# A nanobody against Bacillus ComK

The target is the competence protein ComK, known in Bacillus as a regulator of the genes for DNA uptake. The site is mostly a surface of strands, including a stretch rich in hydrophobic side chains, with polar and charged residues beside it and loops around the rim. The binder is a 125-residue nanobody (VHH).

Target sequence: MNLKQIISSYVISPKTQALLPERHIDYCTKIVETDQTYYINTPILSLIEQACLEGYSTYEGRRAAVKHFTGYHKKIPIPIIPSQNIFAFPTLSPQQFDCCWLFPKHIQSIQPSPQNKTHSIVKMKNNQILLIKQSYNILRKQMHRSAFTMVIQRDRASIHN

Starting nanobody: QVQLVESGGGLVQAGGSLRLSCAASGRDVLLAIMGWFRQAPGKEREFVAAINWYDNKKYYADSVKGRFTISRDNAKNTVYLQMNSLKPEDTAVYYCAADNVYHIGYYRPSYYDYWGQGTQVTVSS

Predicted starting complex, target first:
């Protein structure tokens, strides 16, 4: 039997690379960090919501603001810790079980899977590789949308200085 | 949701060869890495070999380098371990392992979500 690091609570940090769904009786989320992998019985969207509350605002409020300023309607990228350039985007509708959340700060490149063009290979800057059930074109778009969201966040922060 | 089934273990004399197979099956199989670990009686499970499914890069423990070869059949989602020049020290239960993430620490068992039940390899002197 292998020793997995099953934890009871988790706060998204600069080391968080991805949140991946897991179908298991004891946990439902795989947390991929730069140096470690954790497992938790907390849904992915709940972890995102908790991370937003750590910054004294709700996920829904952040989503609404991004929607307002970008015009995006689905799979909206979310500022998580914007002061540290930590943003995340969903690979599907966040309500879907198979939805993954990826952190673009850690992503080096994305390529189509040669075996299934509806899947992608995501290479992290530390050379970790994730297989994601979403097309290259959609993930590339999400990378661009996350970058634009970051620029708008930065511009609005400078207005209030 | 992924099941791993090993085969090919058995009893062999020192200097002999065995070939292990591990087939992955299940719904929505995502393989970034597949490999082999082994556990001798009274010892911790140790890394043997792995193959990165994306770039076909292969990794070996120092103790088996030059004697064991890992390979794959992508069409069958199957990995093989060719074990040559077997020694009594190679006697162990061999476990197939797989994950949907390739980690730099591929030699650590904790980075693999899916495991087979193991197949016994016994090398007699």
């Amino acid at each position: 039997m292998n020793l997995k690091q099953i934890i009871s609570s988790y706060v998204i940090s600069p080391k968080t690379q991805a949140l991946l769904p897991e179908r298991h009786i004891d946990y439902c989320t795989k947390i991929v960090e730069t140096d470690q992998t954790y497992y938790i019985n907390t849904p992915i969207l709940s972890l995102i919501e908790q991370a937003c509350l750590e910054g004294y605002s709700t996920y829904e409020g952040r989503r609404a603001a991004v929607k307002h300023f970008t015009g995006y309607h689905k799979k909206i990228p979310i500022p998580i810790i914007p002061s540290q350039n930590i943003f995340a985007f969903p690979t599907l509708s966040p309500q879907q079980f198979d939805c993954c959340w990826l952190f673009p700060k850690h992503i080096q490149s994305i390529q189509p899977s040669p075996q299934n063009k509806t899947h992608s290979i995501v290479k992290m800057k530390n050379n970790q590789i994730l297989l994601i059930k979403q097309s290259y074109n959609i993930l590339r778009k999400q990378m661009h949308r996350s970058a634009f969201t970051m620029v708008i966040q930065r511009d609005r922060a400078s207005i209030h200085n | 949701q992924v099941q791993l089934v090993e085969s090919g273990g058995g009893l062999v004399q020192a200097g002999g060869s065995l070939r292990l197979s591990c087939a992955a099956s299940g719904r929505d199989v995502l393989l970034a890495i597949m490999g082999w670990f082994r556990q001798a009686p009274g010892k911790e499970r140790e890394f043997v070999a792995a193959i990165n499914w994306y770039d076909n890069k292969k990794y070996y423990a120092d103790s088996v380098k030059g004697r064991f070869t890992i390979s794959r059949d992508n069409a069958k989602n199957t990995v093989y371990l060719q074990m040559n020049s077997l020694k009594p020290e190679d006697t162990a239960v061999y476990y197939c392992a797989a994950d949907n993430v390739y980690h730099i620490g591929y030699y650590r068992p904790s980075y693999y979500d899916y495991w087979g039940q193991g197949t016994q390899v016994t090398v007699s002197s």

Residues are numbered sequentially along each chain, without an antibody numbering scheme. All structures and binding outcomes here are computational estimates, and none has been measured.

In the starting model, the binder's CDR3 pairs backbone to backbone with the target strand carrying I129 and L131, while CDR1 and CDR2 rest on neighbouring side chains. Each candidate makes a replacement in the template, meaning the best design so far, and is compared with it.

## The edges of CDR1 and CDR3

The first candidate is L31→K in CDR1, where the binder's leucine only grazes target L131. Following this replacement, predicted binding is reduced, and the template stays. The candidate has no reliable modelled pose, so its contacts cannot be read. A long, charged side chain may be a poor fit next to this hydrophobic part of the target.

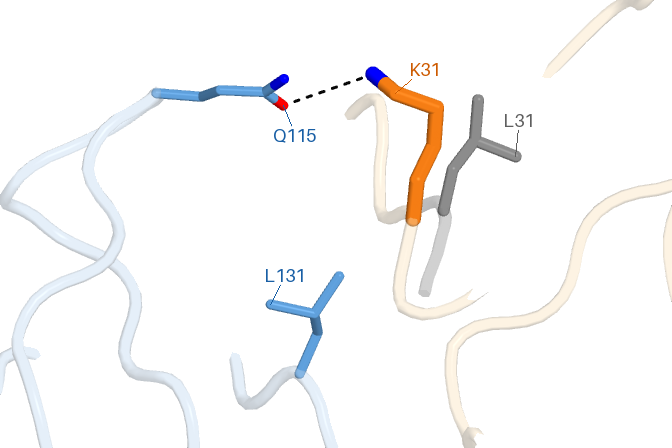
Binder replacement L31→K near target Q115 and L131, with the old side chain gray, the new one orange and target residues blue. Throughout, dashed lines are the polar contacts of just the one model drawn; the text follows the consensus of the predictions, so the two can differ.

Y112→V replaces a CDR3 tyrosine that makes only faint contact with target K4. With this change, the binder is predicted to bind more weakly, and the tyrosine is kept. V112 forms a backbone hydrogen bond to target K4, and binder D28, I104 and D113 pick up contacts, while binder A32 loses its packing on target L131. The contacts do not clearly explain the result. Valine, branched close to the backbone, may support the shape of the loop less well.

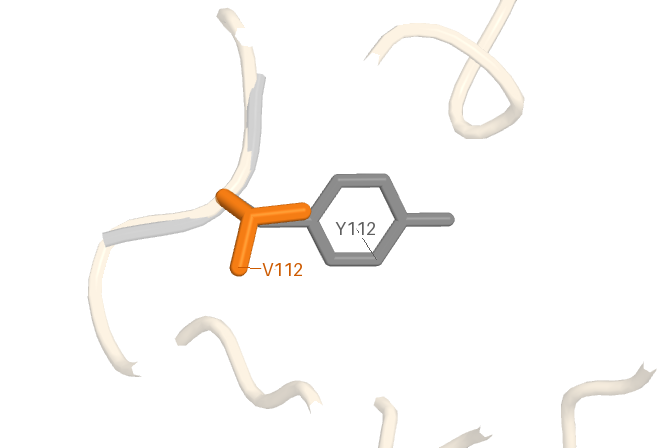
Binder replacement Y112→V, with no target residue close enough to be drawn.

## CDR3 beside target K30

D99→Y replaces a binder aspartate that forms a salt bridge with target K30. The predicted affinity of this candidate trails far behind that of the template, so D99 stays. No dependable pose emerges. Tyrosine removes the negative charge that complements the lysine and adds a bulky ring, and either change could be responsible.

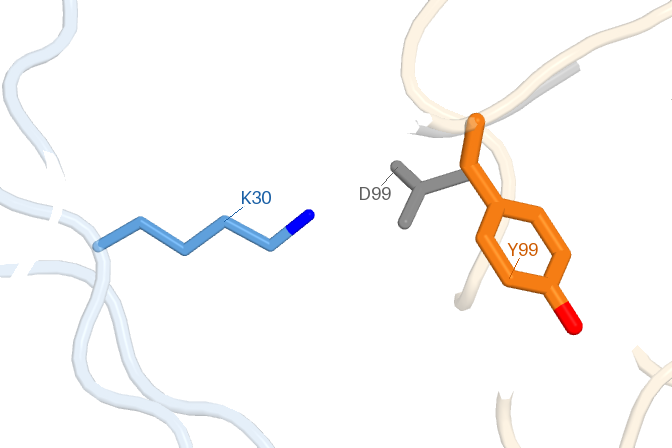
Binder replacement D99→Y, shown with target K30.

One position along is N100→Y. The binder's asparagine hydrogen bonds to target K30 and pairs through its backbone with target L131. When introduced, the tyrosine greatly improves predicted binding, and this candidate becomes the template.

Y100 keeps the backbone pairing, packs against target L20 and K30, and hydrogen bonds to target E22. Elsewhere, binder I104 gains a backbone hydrogen bond to target Q128, and binder Y111 gains a hydrogen bond to target Q36. Tyrosine probably suits this mixed surface because its ring can cover the leucine and the hydrocarbon stem of the lysine while its hydroxyl reaches the glutamate.

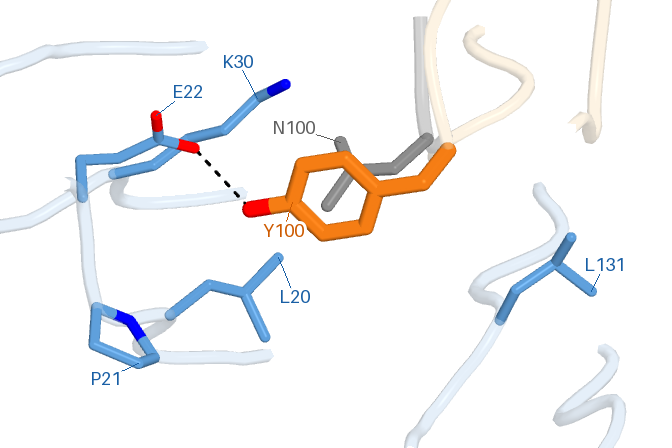
Binder replacement N100→Y among target L20, P21, E22, K30 and L131.

## The face around target I129 and L131

In CDR2, Y54→N replaces a ring that packs on target I121 and I129 and hydrogen bonds to target Q111. The takeaway is that predicted binding holds roughly steady, so the template keeps its tyrosine. N54 still touches both isoleucines but loses the hydrogen bond. This suggests that neither the large ring nor the bond to the glutamine contributes much.

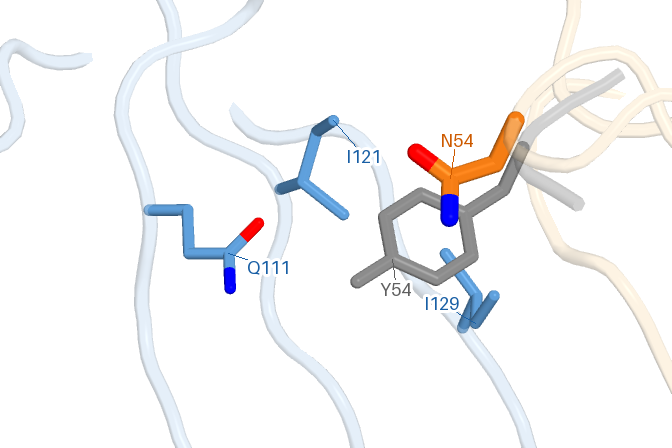
Binder replacement Y54→N with target Q111, I121 and I129.

L31→F returns to the CDR1 leucine that brushes target L131. Following this replacement, binding is predicted to be reduced, and the leucine stays.

F31 makes no more contact with the target than leucine does. Binder D28 gains a salt bridge to target K133, but binder L30 trades its packing on target H119 and K133 for Q115, and binder A32 comes away from target L131. The ring appears to displace its neighbours without finding a useful surface of its own. Since phenylalanine is uncharged, charge alone cannot explain this position's sensitivity.

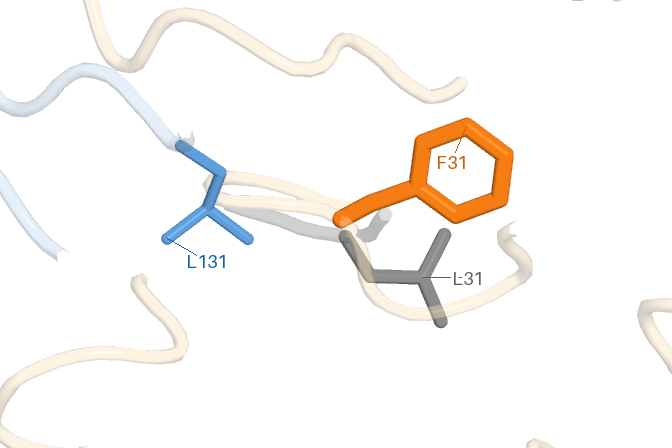
Binder replacement L31→F beside target L131.

Y100→I replaces the binder tyrosine that packs on target L20 and K30, hydrogen bonds to target E22 and pairs with the backbone of target L131. With isoleucine here, the binder is expected to bind far more weakly, so Y100 is retained. The complex cannot be modelled with confidence. Hydrophobic character alone is evidently not enough: isoleucine lacks the reach and flat ring of tyrosine, as well as the hydrogen-bonding side chain that both tyrosine and the original asparagine offer.

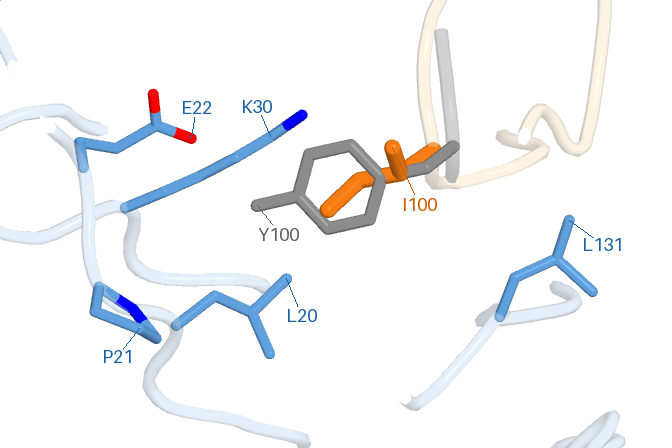
Binder replacement Y100→I among target L20, P21, E22, K30 and L131.

A32→L enlarges a CDR1 alanine that packs on target L131. The computed affinity about equals that of the template, and the replacement is not carried forward. L32 packs on target I129 and L130 instead. Binder Y54 shifts from target I129 to P114, binder I104 gains packing on target Q128, and binder Y111 loses its hydrogen bond to target Q36. The larger side chain seems to redistribute contacts with no net benefit.

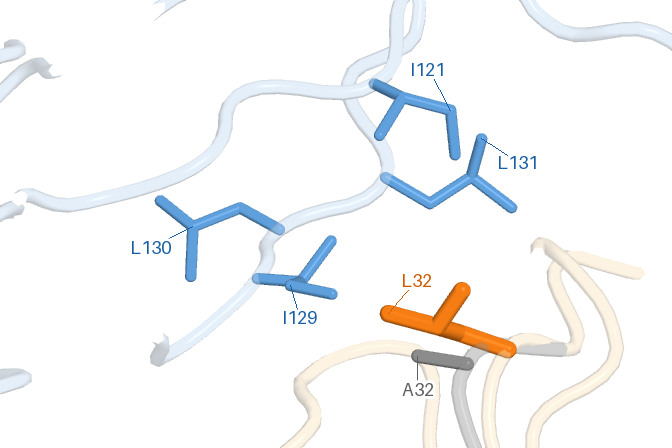
Binder replacement A32→L with target I121, I129, L130 and L131.

## The loops at the rim

S110→E changes a CDR3 serine that lies loosely against target L3, K4 and Y39. In this binder, the glutamate has essentially no effect on predicted binding, and the serine stays. E110 packs on target L3 and forms a backbone hydrogen bond to target K4, but makes no salt bridge with that lysine. Binder I104 gains packing on target N126 and Q128, while binder Y111 loses its hydrogen bond to target Q36. These gains and losses may simply cancel.

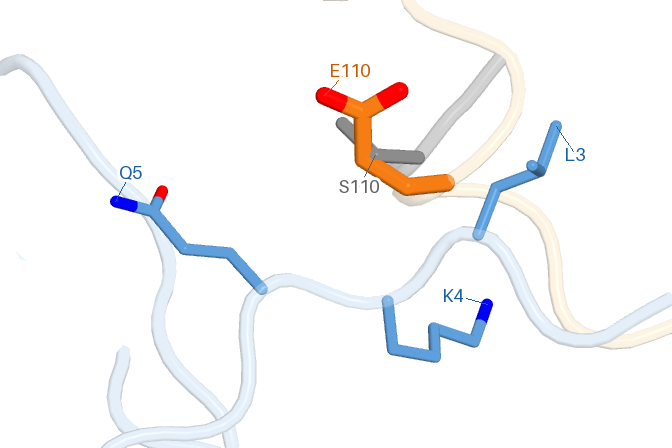
Binder replacement S110→E near target L3, K4 and Q5.

On the CDR1 side, L31→R again replaces the leucine that is in light contact with target L131. The takeaway here is that predicted binding deteriorates sharply, leaving the template unchanged. There is no trustworthy pose from which to read new contacts. Lysine, phenylalanine and arginine all extend further than leucine and all fare worse, which suggests limited room or a role for leucine in shaping CDR1. Positive charge may be an added burden.

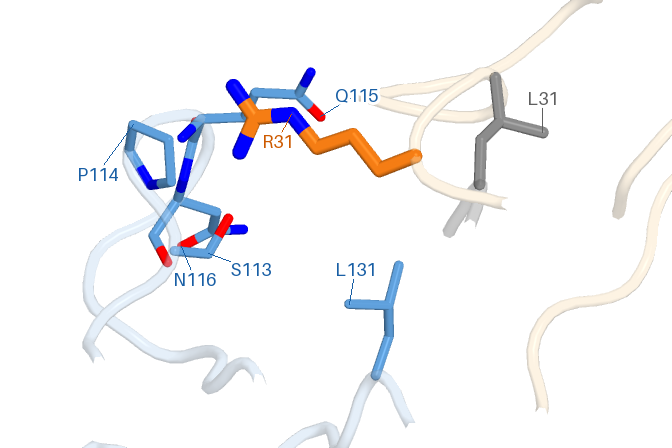
Binder replacement L31→R, overlaid on the template's pose, with target S113, P114, Q115, N116 and L131.

## The strands around target T37 and I129

H103→N replaces a CDR3 histidine that packs on target D35, Q36 and Q128 and hydrogen bonds to target T37 and Q128. Following this replacement, predicted binding is enhanced. The candidate, carrying N100→Y + H103→N, becomes the template.

N103 retains only the hydrogen bond to target T37. Its neighbours gain, however: binder I104 packs on target Q128, and binder Y111 hydrogen bonds to the backbone of target T37. The smaller polar side chain plausibly lets the rest of the loop settle more closely. A residue can therefore lose contacts of its own while the modelled interface as a whole improves.

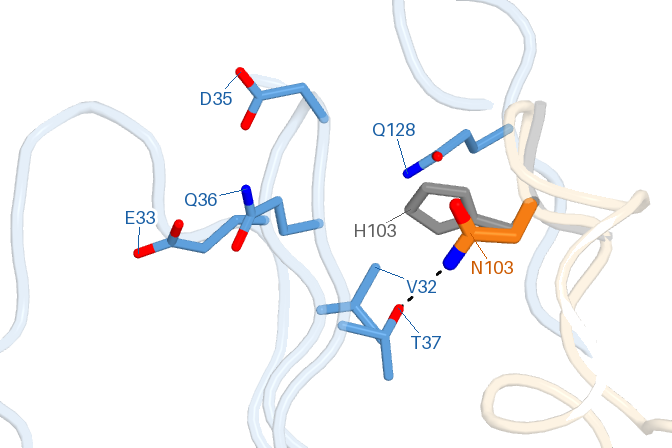
Binder replacement H103→N among target V32, E33, D35, Q36, T37 and Q128.

Y102→F removes the hydroxyl from a binder tyrosine that packs on target N127, Q128 and I129 and pairs with the backbone of I129. After this change, the binder is predicted to bind about as strongly as before, and the template keeps Y102. F102 preserves the backbone pairing and the packing on target N127 and I129. The ring and main chain probably do the work here, with the hydroxyl dispensable.

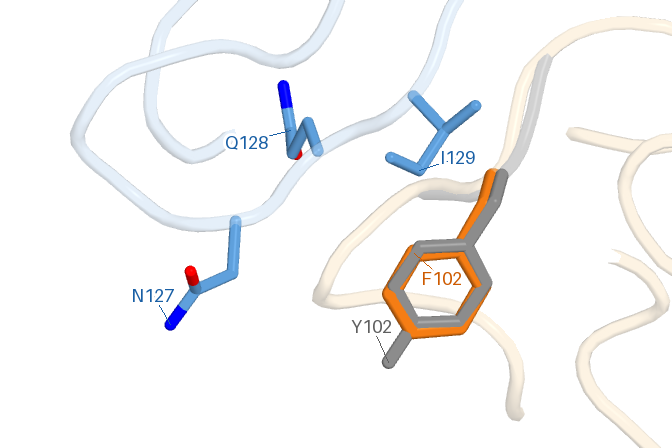
Binder replacement Y102→F with target N127, Q128 and I129.

S110→Q replaces the binder serine that now skims target L3, K4, Q5 and Y39. The predicted affinity trails that of the template, so the serine remains. Q110 touches the same residues just as lightly, and neighbouring binder Y111 loses its hydrogen bond to the backbone of target T37. That loss may account for the decline. Size alone is an unlikely explanation, since the similarly sized glutamate is tolerated, although in an earlier template.

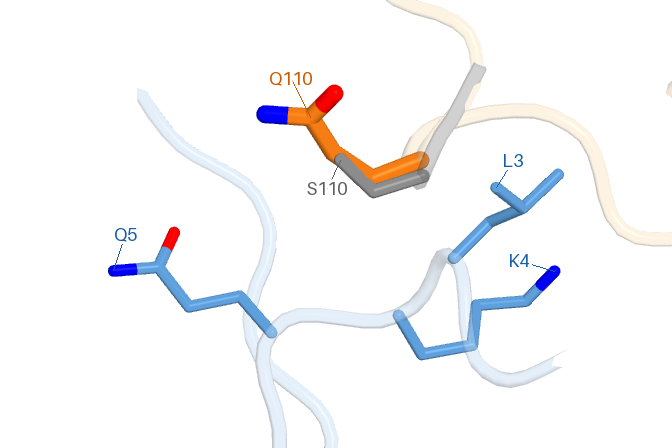
Binder replacement S110→Q near target L3, K4 and Q5.

Y54→D puts a negative charge in CDR2, where the tyrosine now packs on target I121, I129 and L131. Once introduced, it has little effect on computed binding, and it is not adopted. D54 packs only on target I129. With asparagine also tolerated, this position appears to contribute little, even though its tyrosine lies against a hydrophobic patch.

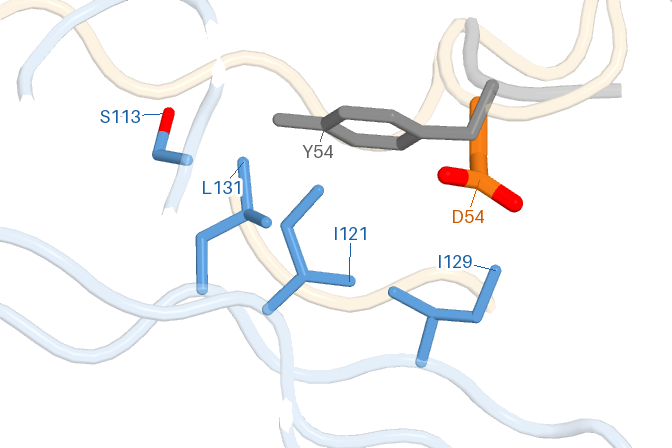
Binder replacement Y54→D with target S113, I121, I129 and L131.

Y111→F removes the hydroxyl from a CDR3 tyrosine that packs on target Q36 and T37 and hydrogen bonds to the backbone of T37. The takeaway is that predicted binding deteriorates greatly, so Y111 stays.

F111 keeps the packing but loses the hydrogen bond. Binder Y112 also loses its backbone hydrogen bond to target K4, and new contacts between binder N103 and target Q128 do not compensate. The hydroxyl likely anchors this part of CDR3. The same chemical change is harmless at binder position 102, where the hydroxyl makes no hydrogen bond to the target.

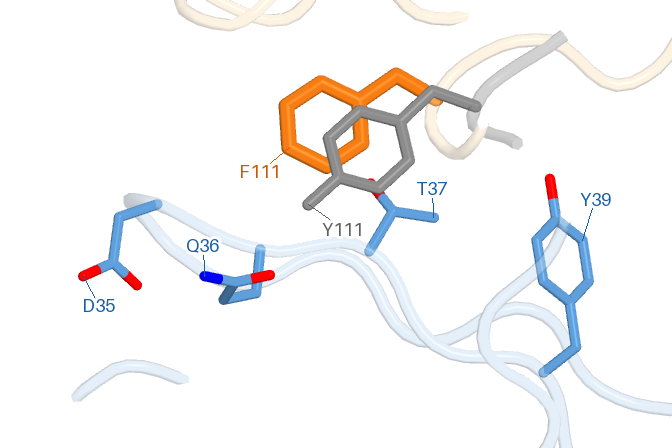
Binder replacement Y111→F with target D35, Q36, T37 and Y39.

## The whole interface

The best design overall carries N100→Y + H103→N. It is predicted to bind far more strongly than the starting nanobody, and its interface is modelled with confidence.

Final nanobody: QVQLVESGGGLVQAGGSLRLSCAASGRDVLLAIMGWFRQAPGKEREFVAAINWYDNKKYYADSVKGRFTISRDNAKNTVYLQMNSLKPEDTAVYYCAADYVYNIGYYRPSYYDYWGQGTQVTVSS

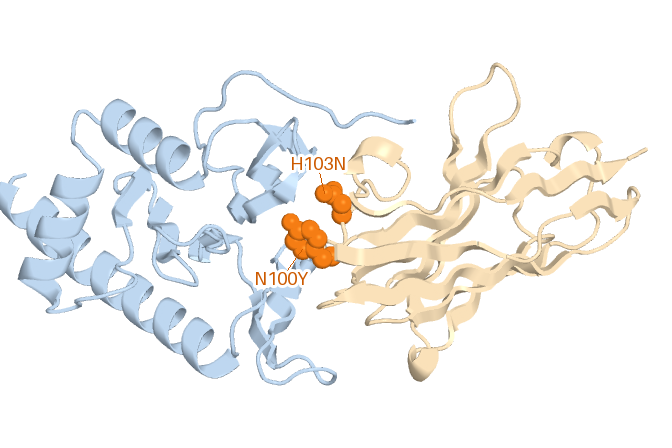
The final complex, with the target pale blue, the binder pale orange and the side chains that differ from the start shown as orange spheres.

The predictions favor a binder whose CDR3 pairs with the backbone of target I129 and L131 and carries well-matched side chains on either side. They favor aspartate at binder position 99 opposite target K30, and tyrosine at 100 to cover target L20 and K30 while reaching E22. At binder position 103 they prefer a compact asparagine bonded to target T37, and at 111 a tyrosine whose hydroxyl can reach that residue's backbone. Either tyrosine or phenylalanine serves at 102. Binder L30, V101, I104 and D113 also contact the target, but their importance is untested.

Binder position 54 accepts small polar or acidic side chains, 32 accepts leucine and 110 accepts glutamate, all without predicted gain. The replacements to avoid in the binder, on these predictions, are longer or bulkier residues at 31, glutamine at 110, valine at 112 and, above all, those that remove the charge at 99 or the tyrosine's particular chemistry at 100 and 111.